The target was a bacterial plasmid stabilization protein.

Target sequence: MYKILIKKSAEKDIDGINEPYLSAIINDIESLKENPRNINVKKLVNKSNEYRLRVGDYRVLFFIEEEEKVIKISRVIHRKDAYK

Starting nanobody, numbered sequentially like the target: QVQLQESGGGLVQPGGSLRLSCAASGLVPHIIAMSWYRQAPGKERELVATTAVRPDSEQYADSVKGRFTISRDNAKNTVSLQMNSLKPEDTAVYYCNLVNILGGVLQRYWGQGTQVTVSS

Structure prediction before any mutation:
């Protein structure tokens, strides 16, 4: 199983999210422990370790450090803000 | 190290009311959500009501909307569930749940549960 670490930037993002989205996001982040490459995950182009988890209209951005089996959640943003 | 203690369950007639309470023991930094779940015999555990730390961020299962009200006391780290117009279908063990972030790690805590029985 992977260890999940939430970076400070993602903690701030999470603090601003209301229900019902918050519970869904937490549950889907927790699912990454068992399968960080599930159907809702895509690898980001141009970066070797960067991924995006889709949760409705939100995107969870994360890195995988495979040797350590660590997932670092860097952002949790609404898809409208993902193009800025 | 965080312990959740539920109270307020019991036996009540249809149409009656109960108020559940859940208190977190110890220091609990960075709480992001507190929730009530329930599980009837032979069924999966289901979300009943949840509230984030932010004001006006409550959500309810469709089956309890208009009848149940979740409320939170941030000063005491407690969450309550006011259950009105109870039906036999509400019979279940009710569990308190808390999610926080400690040292960058999501933590999820469960209480031991409190039985609610709605019967004549």
């Amino acid at each position: 199983m992977y260890k999940i670490l939430i970076k400070k930037s993602a903690e701030k993002d999470i603090d601003g999210i209301n229900e019902p989205y918050l519970s869904a996001i937490i549950n889907d982040i927790e699912s990454l422990k068992e399968n960080p490459r599930n159907i809702n995950v895509k690898k980001l182009v141009n970066k070797s370790n960067e991924y995006r988890l889709r949760v409705g209209d939100y995107r969870v951005l994360f890195f995988i450090e495979e040797e350590e089996k660590v997932i670092k959640i860097s952002r949790v943003i609404h898809r409208k803000d993902a193009y800025k | 190290q965080v312990q959740l203690q539920e109270s307020g369950g019991g036996l009540v007639q249809p149409g009656g009311s109960l108020r559940l309470s859940c208190a977190a023991s110890g220091l609990v930094p960075h709480i992001i959500a507190m929730s009530w779940y329930r599980q009837a015999p032979g069924k999966e555990r289901e979300l009943v009501a949840t509230t984030a730390v932010r004001p006006d961020s409550e959500q309810y299962a469709d089956s309890v909307k208009g009848r149940f009200t979740i409320s939170r006391d941030n000063a005491k780290n407690t969450v309550s569930l006011q259950m009105n117009s109870l039906k036999p279908e509400d019979t279940a063990v009710y569990y308190c749940n808390l999610v926080n972030i400690l040292g960058g790690v999501l933590q999820r805590y469960w209480g031991q549960g409190t039985q609610v029985t709605v019967s004549s």

All structures and outcomes here are computed predictions rather than laboratory measurements.

## Variant 1

Thr50→Ser shortened a CDR2 residue that hydrogen-bonded to and packed against target Glu19. The variant was expected to bind about as tightly as the starting design, which remained the working design. Serine kept the hydrogen bond but lost the packing, and binder Gln59 gained hydrogen bonds to target Glu19 and Ser23, perhaps compensating.

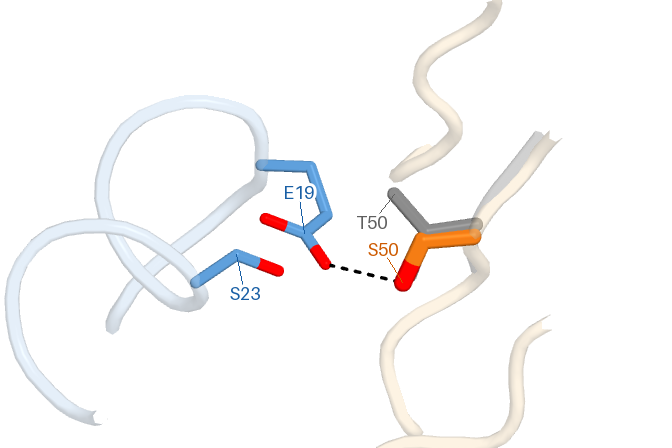
Thr50→Ser, with the old side chain gray, the new one orange, and target Glu19 and Ser23 blue. Each close-up shows one of several predicted models, with close polar atoms joined by dashes; the discussion ignores those that don't recur across predictions.

## Variant 2

Ala33→Ile + Leu102→Ala changed a CDR1 residue that grazed target Glu19 and Leu22 and a CDR3 residue with no stable contact. The pair improved predicted binding and was carried forward. Ile33 packed against helical target residues Leu22 and Ser23, binder Arg54 gained packing on target Asn18, and Ala102 made no lasting contact. Fuller coverage of the helix is a plausible reason, although neither substitution was tested alone.

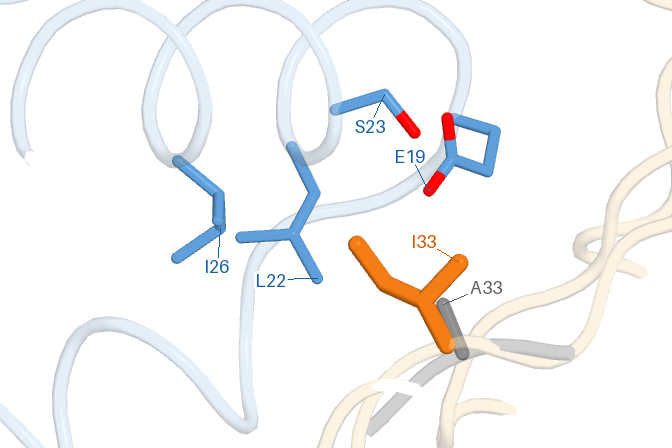
Ala33→Ile beside target Glu19, Leu22, Ser23 and Ile26.

## Variant 3

In His30→Arg + Asp56→Asn, the CDR1 histidine had packed against and hydrogen-bonded to target Glu11 and Asp15, while the CDR2 aspartate had no steady partner. With these substitutions the target was predicted to find the nanobody an essentially unchanged partner, and neither was kept. Arg30 formed salt bridges with the same acidic residues, apparently an even exchange. Asn56 stayed out of contact.

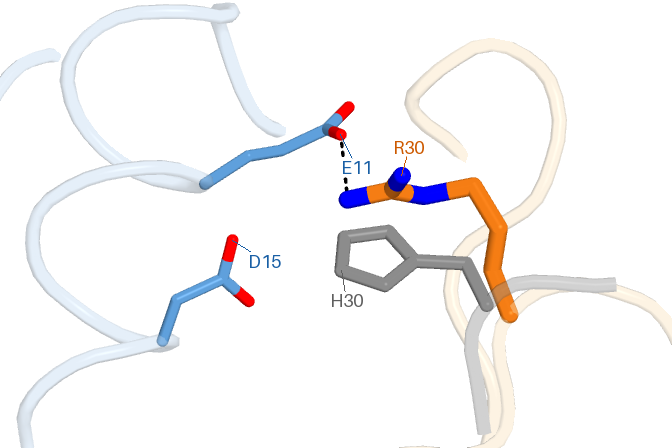
His30→Arg with target Glu11 and Asp15.

## Variant 4

Glu58→Ile replaced a CDR2 residue that made no stable contact with the target. It was a predicted winner for binding and joined the working design. Ile58 made no such contact either, and binder Gln59 lost its packing on target Glu19, so the contacts did not explain the gain.

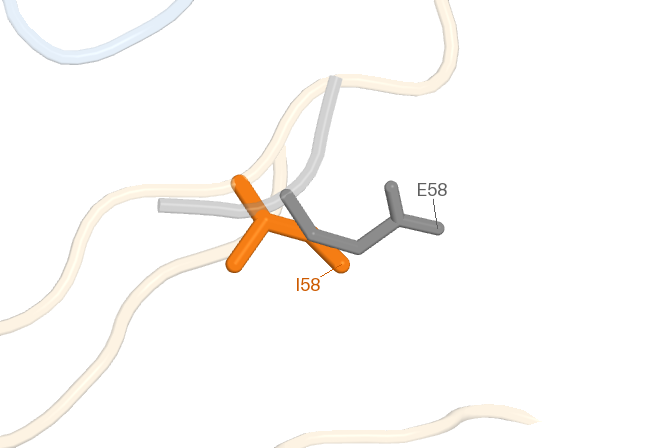
Glu58→Ile, with no target residue near enough to draw.

## Variant 5

Arg54→His altered a CDR2 residue that, in the working design, formed a salt bridge with target Asp15. The variant was expected to bind just about as tightly and was set aside. His54 and binder His30 both gained packing on that aspartate, which may have offset the missing ion pair.

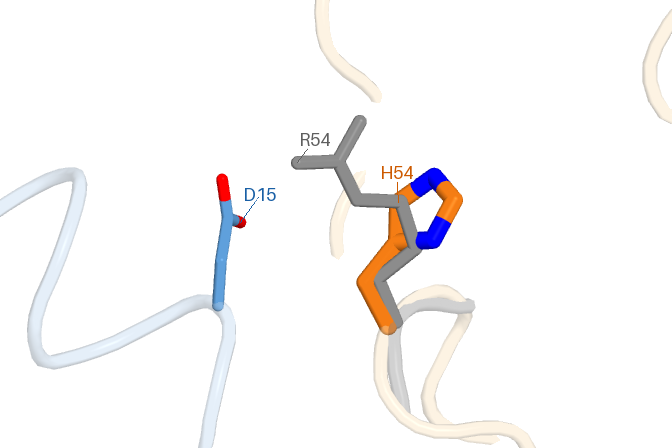
Arg54→His next to target Asp15.

## Variant 6

Ile33→Asn + Thr50→Pro + Pro55→Phe + Val105→Asn touched every CDR. Ile33 had packed on target Leu22, Ser23 and Ile26, Thr50 had bonded to target Glu19, Pro55 had rested on target Asn18, and Val105 had brushed target Ile4 and Leu5. The combination greatly weakened predicted binding and was discarded. No reliable binding arrangement emerged, so new contacts could not be assigned. Losing a hydrophobic side chain at 33 and a hydroxyl at 50 may have contributed.

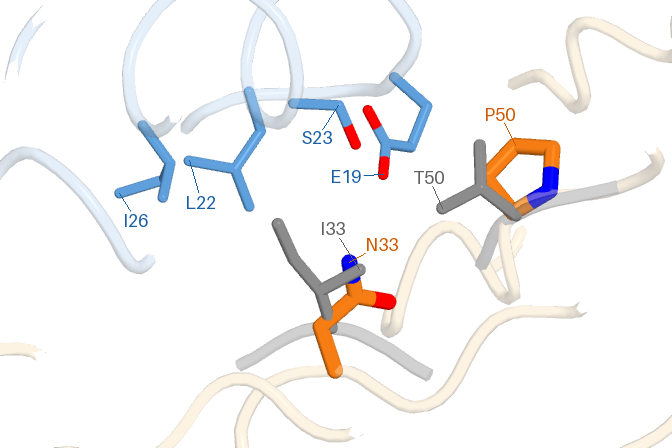
Ile33→Asn + Thr50→Pro, overlaid on the earlier design's pose, with target Glu19, Leu22, Ser23 and Ile26.

## Variant 7

Ser57→Ile replaced a CDR2 residue that packed on target Asn18 and hydrogen-bonded to the backbone of target Glu19. The target was predicted to find this a far looser partner, and serine was retained. Isoleucine still packed on Asn18 but, lacking a hydroxyl, lost the hydrogen bond. This target loop probably needed a small polar partner.

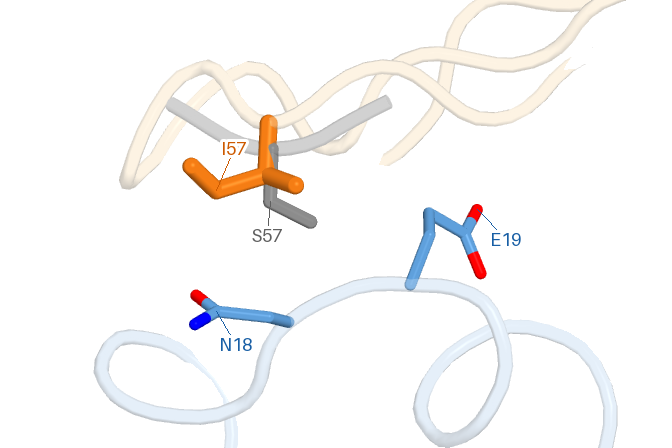
Ser57→Ile at target Asn18 and Glu19.

## Variant 8

Ile33→Thr + Ile58→Asp + Gln59→Ile + Leu106→Met came next. Ile33 had covered target Leu22, Ser23 and Ile26, Gln59 had touched target Pro20, Leu106 had packed on target Ile26 and Glu30, and Ile58 had no steady contact. The set was a predicted loser and was dropped.

Thr33 reached only target Leu22, and binder Thr50 lost its hydrogen bond to target Glu19. These losses may have outweighed the new packing of Ile59 on target Glu19, Met106 on target Ile6 and Ile29, and binder Val99 on target Ile26.

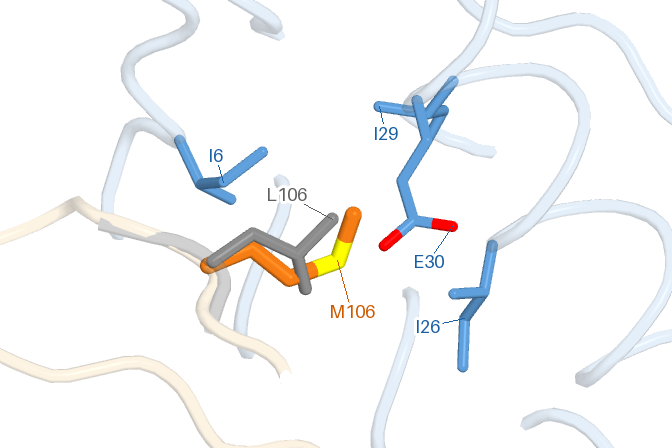
Leu106→Met among target Ile6, Ile26, Ile29 and Glu30.

## Variant 9

Ala52→Tyr + Pro55→Gln changed CDR2, where alanine skimmed target Ile17, Glu19 and Leu22 and proline packed on target Asn18. The variant was expected to bind much more weakly and was not kept. Tyr52 packed on target Glu19, Leu22 and Ser23, and Gln55 bonded to the backbone of target Ile17. However, binder Ile32, Thr50 and Ser57 each lost an interaction, suggesting that the added bulk displaced neighboring residues.

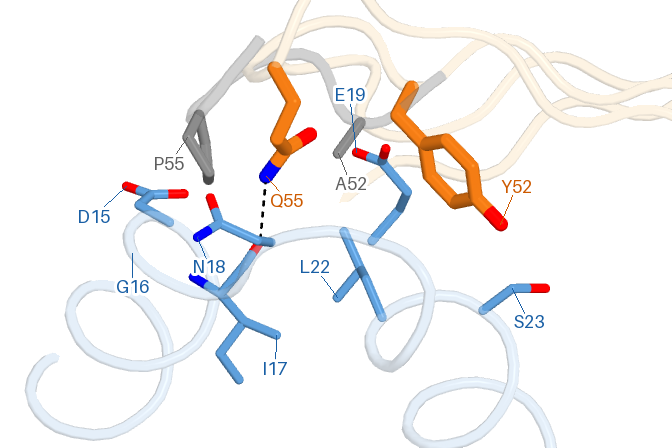
Ala52→Tyr + Pro55→Gln along target Asp15 to Glu19, Leu22 and Ser23.

## Variant 10

Ile33→Tyr + Pro55→Tyr + Ser57→Ile + Leu106→Val replaced residues engaging the target helix (Ile33 and Leu106) and the Asn18–Glu19 loop (Pro55 and Ser57). Together they sharply weakened predicted binding and were rejected. Tyr33 kept isoleucine's partners, Tyr55 only grazed target Asp15 and Gly16, and Val106 traded target Ile26 for Ile6. Ile57 again lacked the backbone hydrogen bond and, given variant 7, could have accounted for much of the decline.

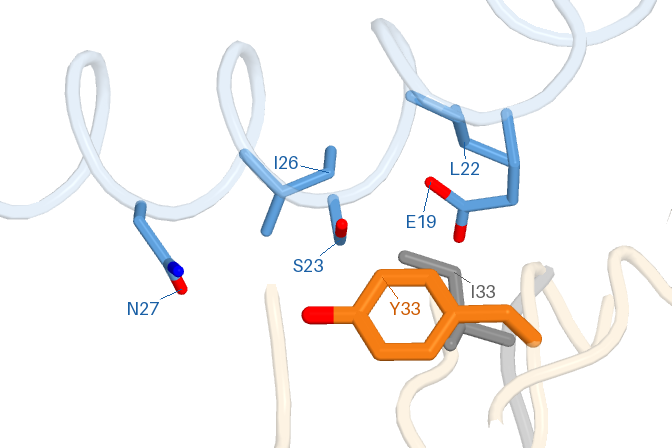
Ile33→Tyr facing target Glu19, Leu22, Ser23, Ile26 and Asn27.

## Variant 11

Ala52→Leu + Val99→Ile enlarged residues that lightly touched the target, Ala52 around Glu19 and Leu22 and Val99 at Ile26. The modelled result was a looser partner for the target, so the working design stood. Leu52 packed on target Asn18, Glu19 and Leu22, and Ile99 on target Ile26. Yet binder Thr50 lost its hydrogen bond, and binder Ile32 left target Ile14 and Ile26. Crowding was again a plausible cause.

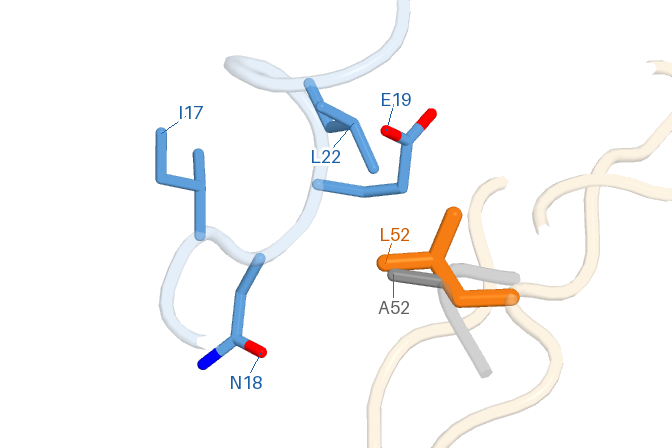
Ala52→Leu near target Ile17, Asn18, Glu19 and Leu22.

## Variant 12

Ala52→Gly + Arg54→Lys + Asn100→Gln + Gln107→Glu altered the lightly touching alanine, the arginine paired with target Asp15, and two CDR3 residues without steady contacts. The set was a predicted winner and became the working design. Gly52 only skimmed target Glu19 and Leu22, Lys54 packed on target Gly16 without the salt bridge, and the CDR3 pair remained out of contact. The contacts offered no clear explanation, and no single substitution could be credited.

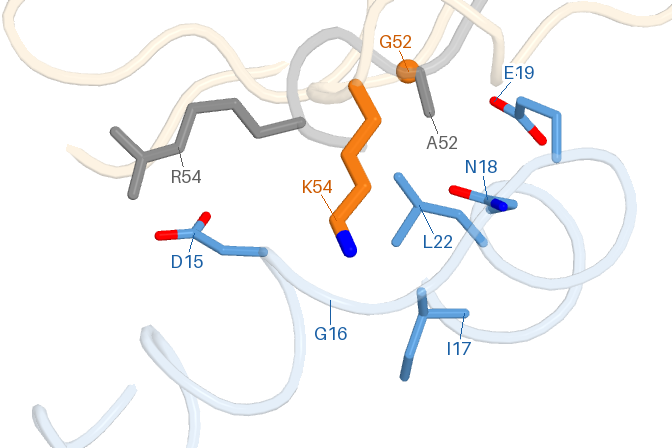
Arg54→Lys + Ala52→Gly beside target Asp15 to Glu19 and Leu22.

## Variant 13

Arg108→Leu replaced a CDR3 residue that hydrogen-bonded to target Asn27 and formed a salt bridge with target Glu30. The variant was expected to bind more weakly, and arginine stayed. Leucine merely packed on Glu30, and binder Ile33 lost contact with target Ile26. A hydrocarbon side chain apparently could not replace arginine's charge and hydrogen bonding.

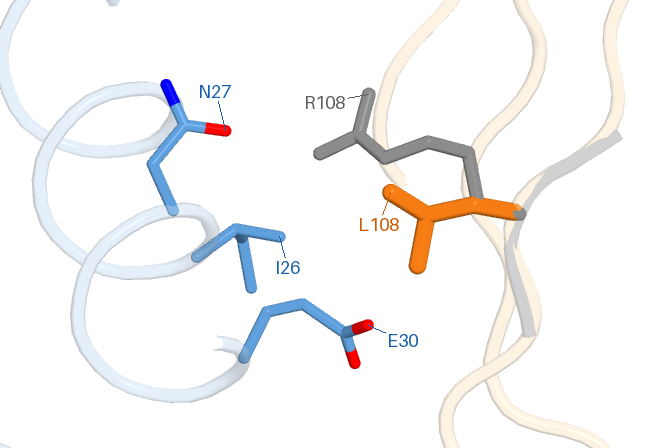
Arg108→Leu with target Ile26, Asn27 and Glu30.

## Variant 14

Val105→Ile + Leu106→His changed CDR3, where valine brushed the target strand from Lys3 to Leu5 and leucine now packed on target Ile6 and Ile26. The pair greatly weakened predicted binding and was discarded. Ile105 remained peripheral. His106 packed on target Ile4, Ile6 and Glu30 and hydrogen-bonded to Glu30, but left Ile26. A polar ring probably suited this largely hydrophobic patch poorly.

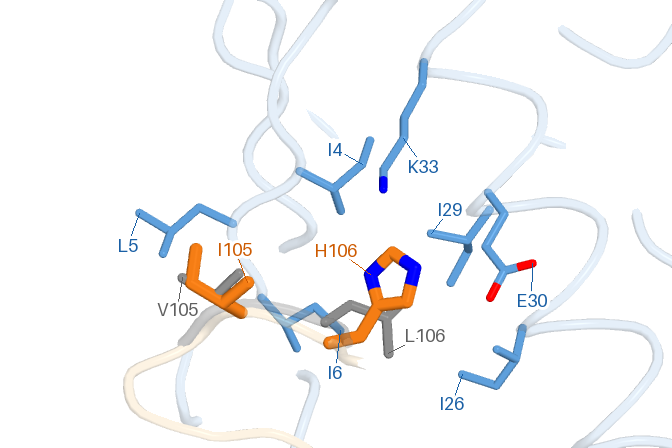
Leu106→His + Val105→Ile near target Ile4, Leu5, Ile6, Ile26, Ile29 and Glu30.

## Variant 15

In Gly52→Thr + Pro55→Arg, glycine had grazed target Glu19 and Leu22, and proline by now had no stable contact. The target was predicted to find this a practically unchanged partner, so the working design remained. Thr52 packed on target Glu19 and Leu22, while Arg55 packed on target Gly16 and bonded to target Asn18. Binder Ile33 lost target Ile26, possibly cancelling these gains. Position 52 thus seemed to accept a modest side chain.

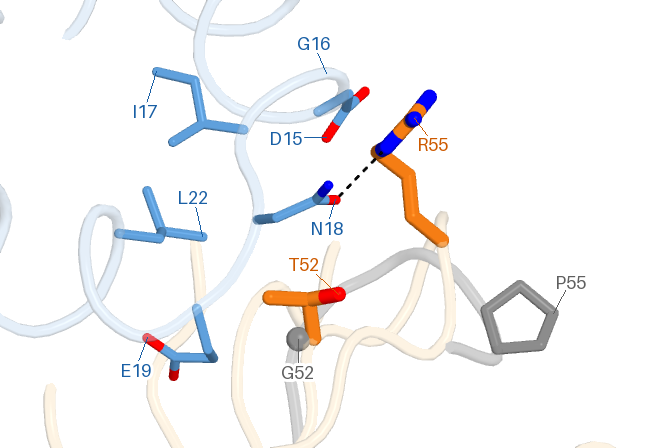
Gly52→Thr + Pro55→Arg along target Asp15 to Glu19 and Leu22.

## Variant 16

His30→Gly + Gly52→Asp + Leu106→Ile + Arg108→Lys spanned the interface. His30 had engaged target Glu11 and Asp15, Gly52 had grazed target Glu19 and Leu22, Leu106 had packed on target Ile6 and Ile26, and Arg108 had bonded to target Asn27 and Glu30. The set was a predicted loser by a wide margin and was dropped.

Gly30 lost its contacts, Asp52 put a negative charge near target Glu19, and Lys108 only packed on target Glu30. Ile106 kept leucine's partners. Charge repulsion and lost polar bonds probably both contributed, although their shares could not be separated.

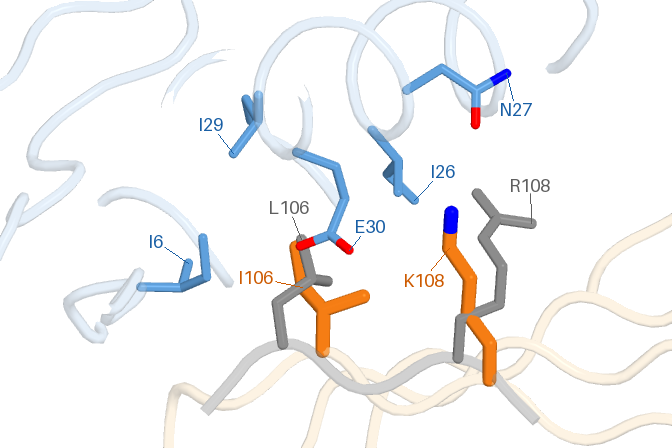
Leu106→Ile + Arg108→Lys with target Ile6, Ile26, Asn27, Ile29 and Glu30.

## The final design

The best design was variant 12, carrying Ala33→Ile + Ala52→Gly + Arg54→Lys + Glu58→Ile + Asn100→Gln + Leu102→Ala + Gln107→Glu. Its interface was modelled with confidence, and it was predicted to bind far better than the starting nanobody.

Final sequence: QVQLQESGGGLVQPGGSLRLSCAASGLVPHIIIMSWYRQAPGKERELVATTGVKPDSIQYADSVKGRFTISRDNAKNTVSLQMNSLKPEDTAVYYCNLVQIAGGVLERYWGQGTQVTVSS

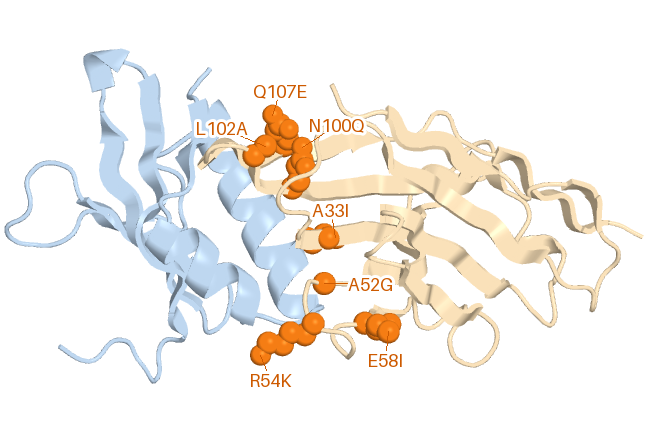
The final complex, with the target pale blue, the binder pale orange and side chains that differ from the start as orange spheres.

## What the target wanted

The predictions favored aliphatic side chains over the target's hydrophobic surface: binder Ile32 on Ile14 and Ile26, binder Ile33 on Leu22, Ser23 and Ile26, and binder Ile101 and Leu106 on Ile6. Binder Gly104 added a backbone hydrogen bond to target Ile6.

Around that core they favored matched polar groups. The clearest cases, each tested alone, were binder Ser57 at the backbone of target Glu19 and binder Arg108 at target Asn27 and Glu30. Binder position 50 accepted threonine or serine against target Glu19, and position 30 accepted histidine or arginine against target Glu11 and Asp15. A salt bridge from position 54 appeared dispensable.

The predictions disfavored hydrophobic replacements at binder positions 57 and 108. Less certainly, because the evidence came from combined substitutions, they also argued against large or acidic residues at 52 and polar residues at 33 or 106.